# Reshaping a minibinder for a bacterial DUF3347 protein

A cysteine sits at the end of a loop in the bacterial DUF3347 domain-containing protein, sharing a site with methionines, a proline and a fringe of charged side chains. Our starting design is a 66-residue minibinder that lays two helices across this site. None of the binders here has been made or assayed, so all structures and outcomes are predictions.

Target sequence: MKTYLITLLALFLSTVNIQAQKEKEHGHDDHLSILISEYMDFKNALVTDDFEKAQKHISNFSEEVKSNNEMNEHKEHQKKHEMHHAKMLAAVEVATASKNIEELRNSLEGITLELVKAVENQGYDKSALYVQFCPMANDGKGGKWMSDKEKIQNPYFGQKMHKCGATVREINE

Starting binder: SREERIAKIASEIENNLEGERKLLDRLEDAIEKGASEDEIIDQRAKLAFAFGFAGDLIEELEEALQ

The two are predicted to dock like this:
């Protein structure tokens, strides 16, 4: 009898914690959805070698990054979020100053990695997301990008080698 | 057109060859600096990927030539 009461209370507390976590992340989900949408348009413009479209979407992405207010962050996670935000701000600041598509492509992996961390920390349930990789990108250092499609369309090489890559991870599974 | 598709695939093969050369240079540099066995294995895997992708492009070229 007492053992079942403790078990039921633990299950109740677990469901409350899950609900509170979802409510905290809900505001971040709207912001995150906008970031992912602008990132995908930016990345896809790089796939088609379109500097002006890529520049437009990275500018939109940067504005959304800057509009985020850290006052809504949970205190327990504040230092981690500050580090991600600072790294993201630095990366988009360089990207928005780019004068050609090569400079934009040089910024892609840094922005990708910080966005993947945000997706992993907050959750994203609107679509499957794939981390993809081409080992020949960035002068053979390799380069990662995120896609909402399993089909490989390489943003580092664009039309020069648009099929170079493989999915190395699926995030929402 | 068929000719444009063939030219694009040929260009992709050329770009893959340049990527292979860069990966080989990175492997050579890693060996020269005495990199760990894990780093060498990682560089070899990247080079093997590039060789496999070259095979995919060759198959695509064969299809375009038919």
């Amino acid at each position: 009898m007492k053992t079942y009461l403790i078990t039921l209370l633990a299950l109740f507390l677990s469901t409350v914690n899950i609900q509170a976590q979802k409510e905290k992340e809900h505001g971040h989900d709207d912001h995150l959805s906008i970031l992912i949408s602008e990132y995908m348009d930016f990345k896809n413009a790089l796939v088609t070698d379109d500097f002006e479209k890529a520049q437009k979407h990275i500018s939109n992405f940067s504005e959304e990054v800057k509009s985020n207010n850290e006052m809504n962050e949970h205190k327990e996670h504040q230092k981690k979020h500050e580090m991600h935000h600072a790294k993201m701000l630095a990366a988009v600041e360089v990207a928005t100053a780019s004068k050609n598509i090569e400079e934009l492509r040089n910024s892609l992996e840094g922005i990708t990695l910080e966005l993947v961390k945000a997706v992993e920390n907050q959750g994203y349930d609107k679509s499957a997301l794939y981390v993809q990789f081409c080992p020949m990108a960035n002068d053979g250092k390799g380069g990662k990008w995120m896609s909402d499609k399993e089909k490989i369309q390489n943003p580092y090489f664009g039309q020069k080698m648009h099929k170079c890559g493989a999915t190395v991870r699926e995030i929402n599974e | 057109s068929r000719e444009e598709r063939i030219a694009k695939i040929a260009s992709e093969i050329e770009n893959n060859l340049e990527g292979e050369r860069k990966l080989l240079d990175r492997l050579e540099d890693a060996i020269e600096k005495g990199a760990s066995e894990d780093e060498i294995i990682d560089q070899r895997a990247k080079l093997a990927f590039a060789f496999g992708f070259a095979g995919d492009l060759i198959e695509e070229l064969e299809e375009a030539l038919q």

The binder's first helix runs from K8, beside target Q159, to R26, beside target G140 and K141. Its second helix sets F49, A50 and F53 against the nonpolar patch of target P135, M136, M161 and C164. Each variant is built on the current lead, the best design so far, and compared with it.

## 1. R26Y/A50V

This variant ranks far worse than the start. Binder R26 originally hydrogen-bonds to the backbone of target G140 and rests against K141, while binder A50 meets target M136. Tyrosine may be unable to supply that bond, but the variant has no reliable modelled placement, and neither replacement can be singled out.

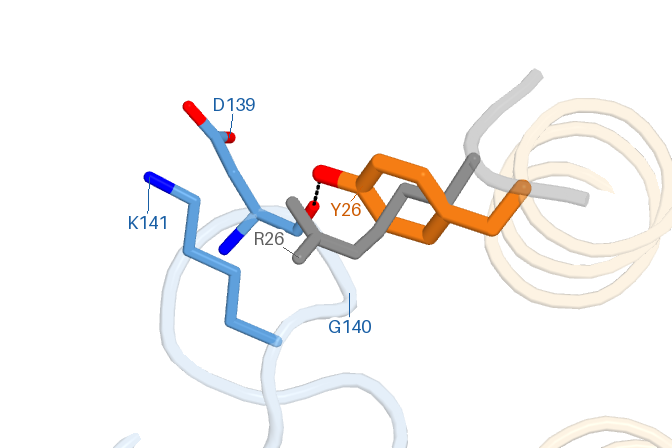
R26Y beside target D139, G140 and K141, with the old side chain gray, the new one orange and target residues blue. Dashes in these pictures mark polar contacts in a single prediction; a bond that most other predictions lack is treated as absent in the text.

## 2. G19N/K46D

The pair is predicted to be very harmful. Binder G19 only grazes target M136, whereas binder K46 lies along target F133 and P135 and bonds to the K141 backbone. Aspartate is shorter and cannot donate that bond, and asparagine may crowd the space beside M136. Both ideas are tentative, since the new complex is uncertain.

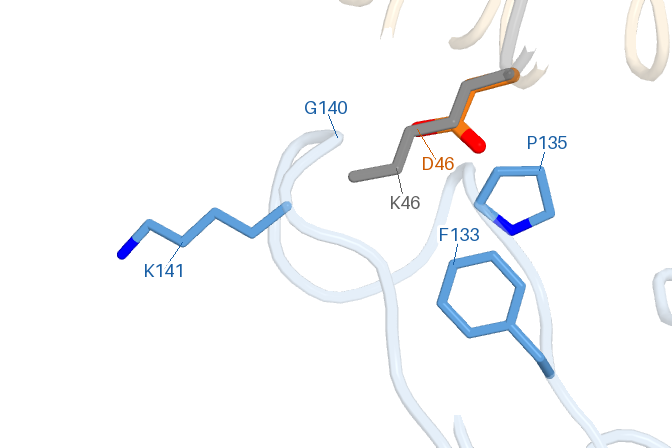
K46D near target F133, P135 and K141, with the variant laid onto the earlier design's pose.

## 3. A50V/F53L

The result is a poorer predicted binder. Binder F53 spans target M161, K163 and C164, and binder A50 touches target M136. Enlarging one side chain while shrinking another a turn away could change how the helix sits, although no dependable arrangement emerges to show it.

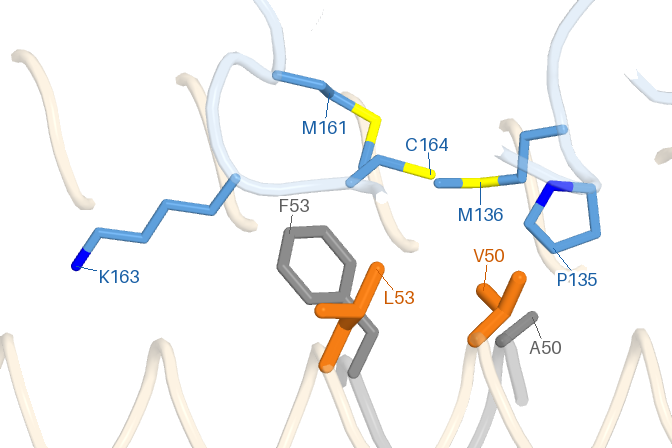
A50V and F53L with target P135, M136, M161, K163 and C164.

## 4. N15L/K46N

This variant ranks far better and becomes the current lead. Binder N15 bonded to the backbone of target K160 and touched M161; leucine gives up the bond and nestles against both residues. Binder N46 keeps target P135 but loses lysine's contact with F133 and bond to K141.

Elsewhere, binder F49 gains target C164, and binder K8 shifts its bond to the backbone of target Q159. Binder E12 loses its bond to target H162, and binder L23 slips off target M136. Covering methionine with leucine plausibly outweighs the losses, but either replacement could be responsible.

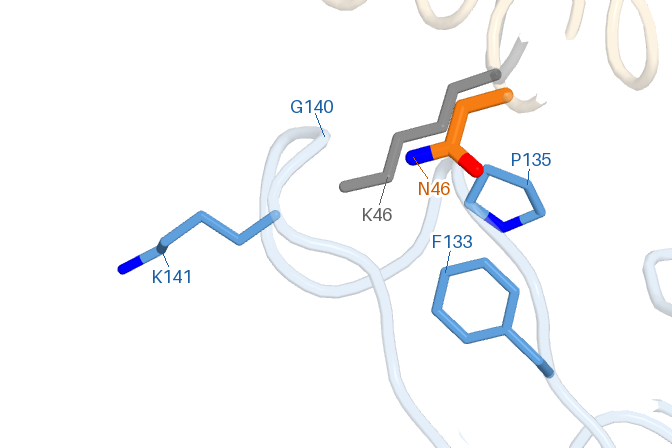
K46N alongside target F133, P135, G140 and K141.

## 5. L23I/F49E

A much weaker binder is expected. Binder I23 keeps target P135 and G140 and adds M136. Binder E49, however, retains only target P135, where phenylalanine also covered M136, C164 and G165, and binder R26 loses its bond to target G140. A carboxylate on this largely nonpolar surface is the likely cost.

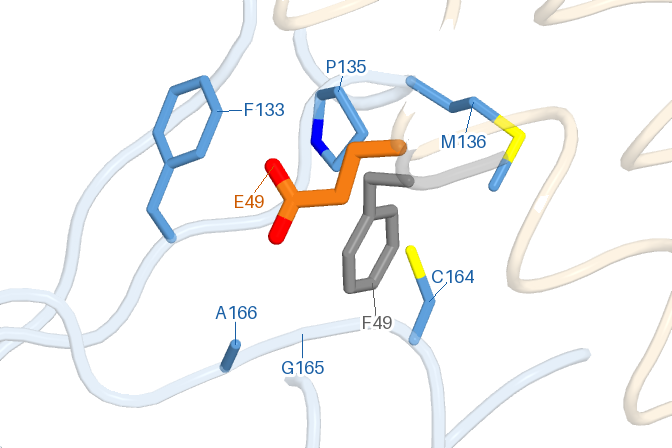
F49E among target P135, M136, C164 and G165.

## 6. K8T/F53R

These replacements are predicted to be very harmful, and the binder can no longer be placed with confidence. Threonine may be too short for binder K8's bond to target Q159. Arginine would bring positive charge beside target K163, where binder F53 offered a neutral ring.

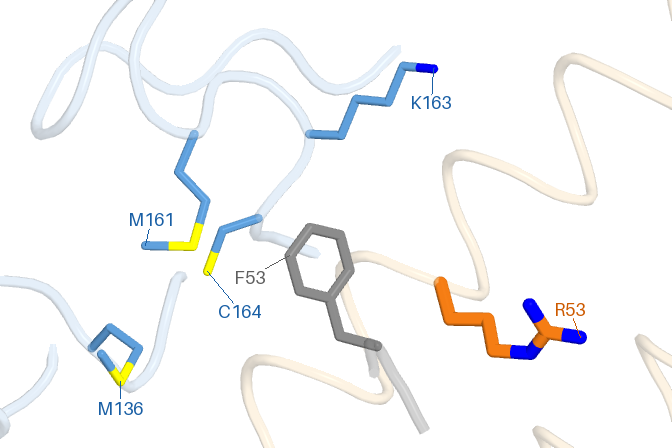
F53R facing target M136, M161, K163 and C164.

## 7. E12M/F53L

The variant ranks far below the current lead. Binder E12 and F53 both lean on target M161, so its partners on both helices change together. Methionine might seem a natural match for methionine, but without a trustworthy complex the contacts cannot explain the drop.

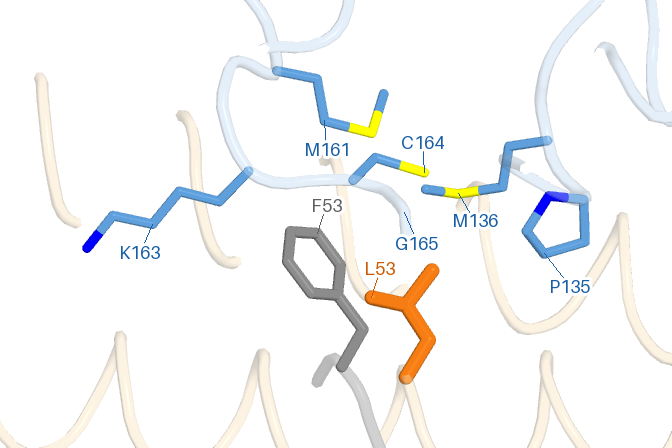
F53L near target M136, M161, K163 and C164.

## 8. N46K/F53L

This combination gives a far poorer predicted binder. Restored binder K46 regains target F133 alongside P135, but binder L53 holds only target C164, letting go of M161 and K163. Reduced coverage is a plausible cause, though the return of lysine may also contribute.

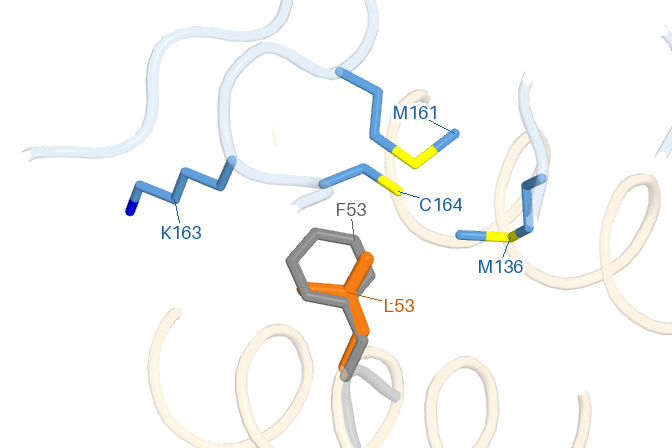
F53L shown against target M136, M161, K163 and C164.

## 9. E20L/R26H

The pair is predicted to be harmless, without improving on the current lead, and is not kept. Binder position 20 only brushes target M136 with either side chain. Binder H26 preserves arginine's bond to the target D139 backbone and its packing against G140, but drops the G140 bond and the K141 contact. A partial hold on this loop may suffice.

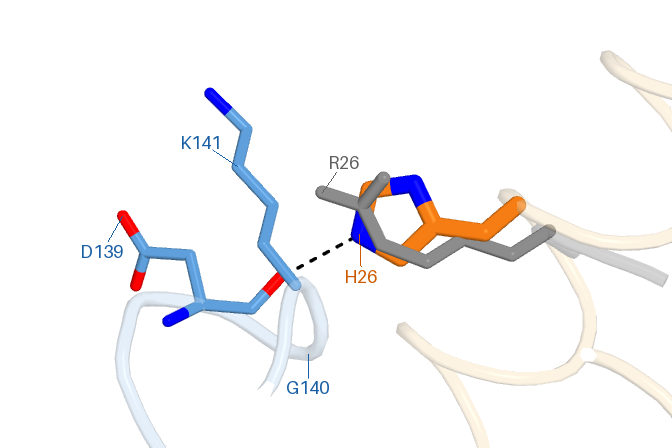
R26H next to target D139, G140 and K141.

## 10. E12D/F53L

Binding is expected to be much weaker, and no clear docking arrangement is found. Aspartate keeps the charge of binder E12 but shortens its reach, while leucine removes the ring of binder F53. Trimming both may leave target M161 poorly covered.

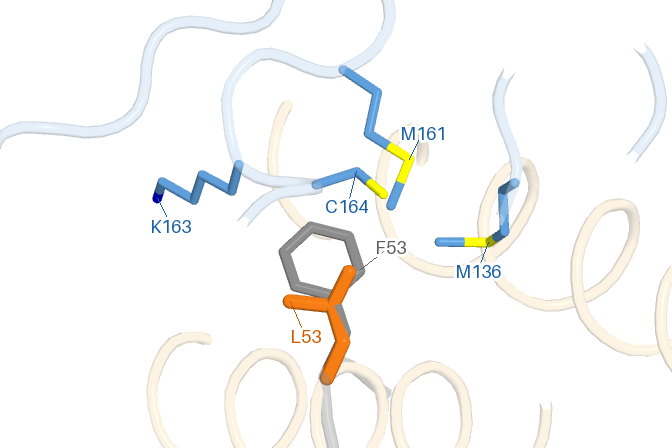
F53L and the nearby target residues M136, M161, K163 and C164.

## 11. K8H/N16A

This pair is predicted to be helpful and joins N15L/K46N in the current lead. Binder H8 maintains the bond to the target Q159 backbone and adds packing against K160. Binder N16 rested on target M136, whereas alanine merely skims M136 and M161. The gain could reflect the added ring contact, the removal of a polar amide beside the methionines, or both.

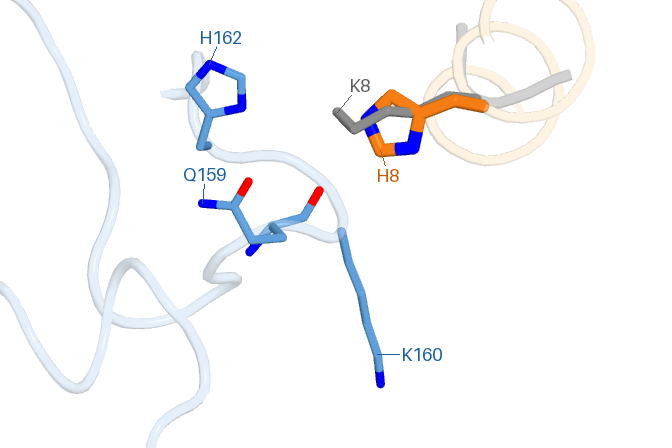
K8H with target Q159, K160 and H162.

## 12. R26S/F49Y

The variant ranks worse. Binder S26 has no lasting contact with the target, forfeiting arginine's hold on G140 and K141. Binder Y49 keeps target P135 and G165 and bonds to the G165 backbone, but loses C164. The new hydrogen bond apparently does not repay these losses.

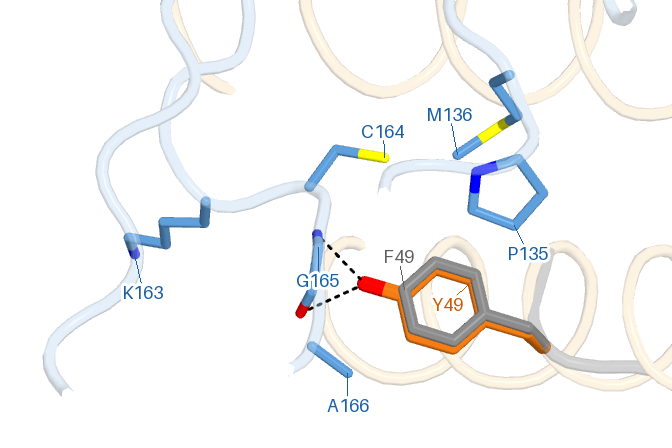
F49Y beside target P135, C164 and G165.

## 13. E12D/A16M

The outcome is a far poorer predicted binder, with no settled position on the target. In the current lead, binder E12 meets target M161, and binder A16 lies close to target M136 and M161. Aspartate may fall short of its partner, and methionine may overfill the space around alanine.

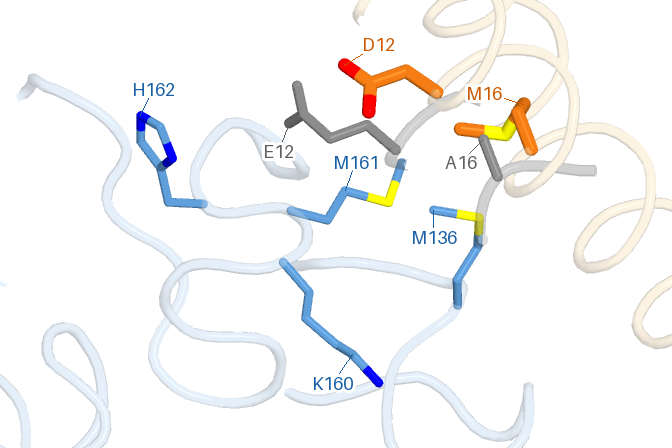
E12D and A16M near target M136, K160, M161 and H162.

## 14. L17E/A50V

This variant ranks about level with the current lead, which stays. Binder position 17 makes no consistent target contact before or after. Binder V50 keeps target M136 and adds P135, while binder F49 loses target C164. Valine seems to fit here, with no evident net benefit.

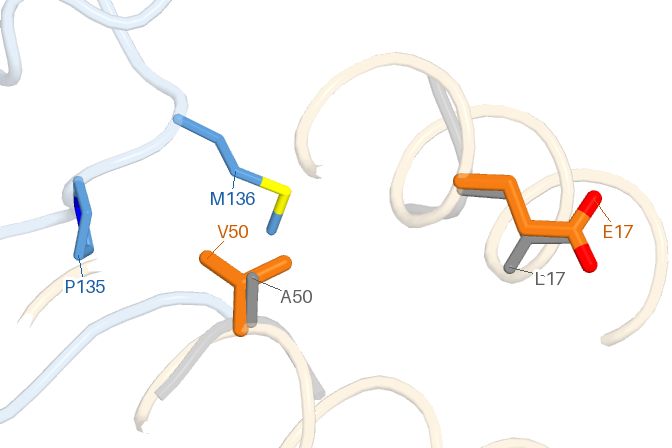
A50V and L17E, with target P135 and M136.

## 15. A50V/F53L

On the current lead, this pair is predicted to be harmless, though it is not carried forward. Binder V50 touches target P135 and M136, and binder L53 retains target M161, K163 and C164 while losing M136. Binder F49 trades target C164 for A166.

The same pair ranked worse in variant 3. Its effect therefore appears to depend on the replacements adopted since, a reason to retest a change when its surroundings differ.

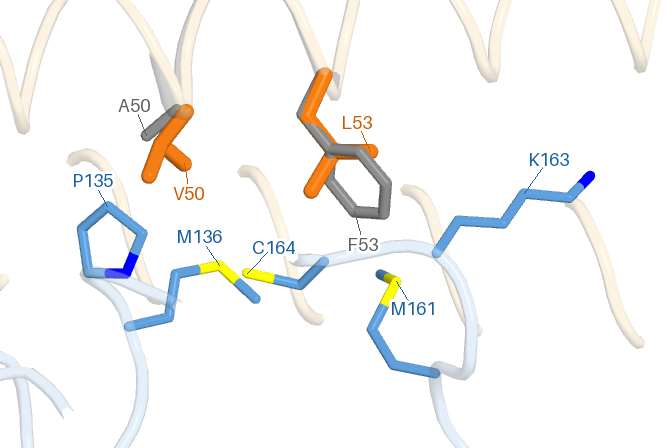
F53L and A50V among target P135, M136, M161, K163 and C164.

## 16. E12V/G19V

A much weaker binder is expected, and its placement is unresolved. Valine is shorter than binder E12, which reaches target M161, and bulkier than binder G19, which lies just at target M136. Lost reach and crowding are both possible causes.

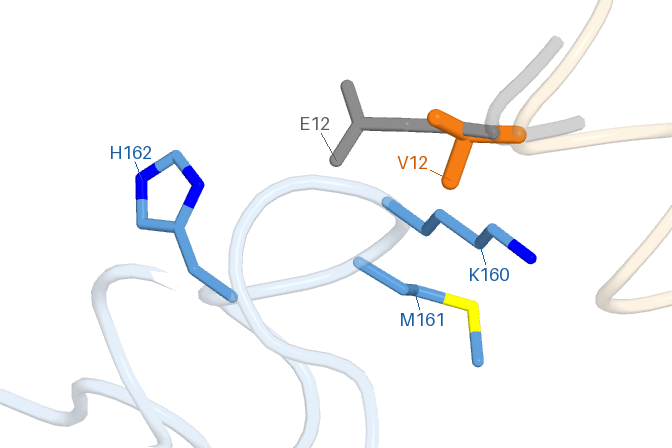
E12V alongside target K160, M161 and H162.

## 17. E12I/R26W

The variant ranks far worse and yields no convincing complex. Branched isoleucine may not lie against target M161 as binder E12 does. Tryptophan may be too bulky for the target loop at G140 and K141, where flexible binder R26 finds a backbone partner.

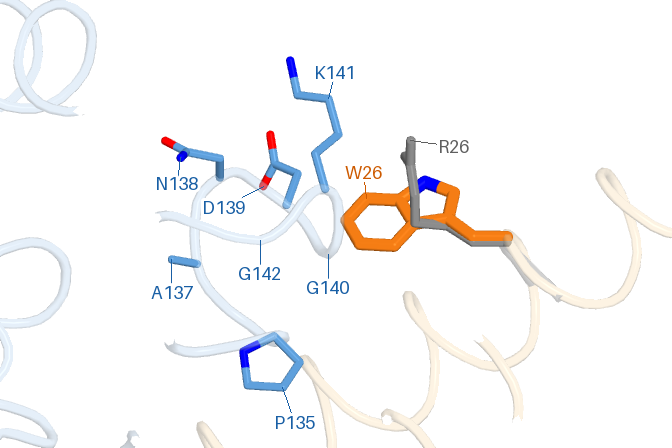
R26W by target D139, G140 and K141, with the variant superimposed on the earlier design's pose.

## What this target wants from a binder

The best design is variant 11, carrying K8H/N15L/N16A/K46N. It ranks far better than the start, and its interface is predicted with confidence.

Final binder: SREERIAHIASEIELALEGERKLLDRLEDAIEKGASEDEIIDQRANLAFAFGFAGDLIEELEEALQ

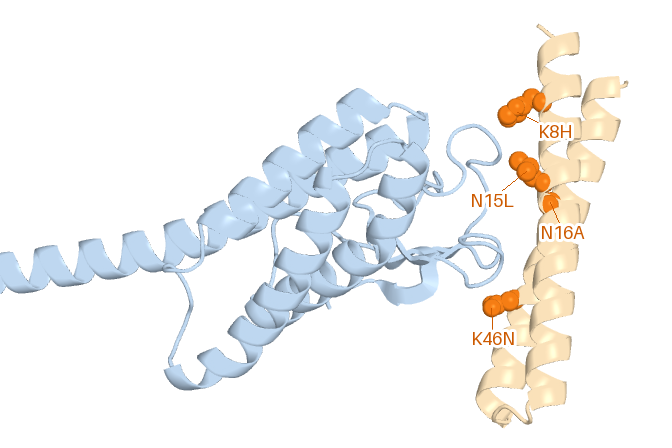
The final complex, with the target pale blue, the binder pale orange and side chains that differ from the start as orange spheres.

The predictions favor a nonpolar center. Binder L15 covers target K160 and M161, binder F49 covers target P135, C164 and G165, and binder F53 spans target M136, M161, K163 and C164. Small binder residues at 16, 19 and 50 appear to suit the space around target M136. Valine at 50, even with leucine at 53, is tolerated in the final background, although every earlier variant with F53L ranks lower.

Around this center, they favor polar side chains that reach the target's loops. Binder H8 and R26 bond to the backbones of target Q159 and G140, and binder K22 and E60 form salt bridges with target D139 and K163, though neither bridge is tested by replacement. Binder N46 rests on target F133 and P135. Glutamate is the safest choice at binder position 12, beside target M161, since every variant that alters it ranks far worse.

The predictions discourage charge at binder positions 49 and 53, aspartate at 46, added bulk at 16 and 19, and serine or large aromatic rings at 26, where histidine is tolerated. Because all replacements come in pairs, each of these preferences remains an inference.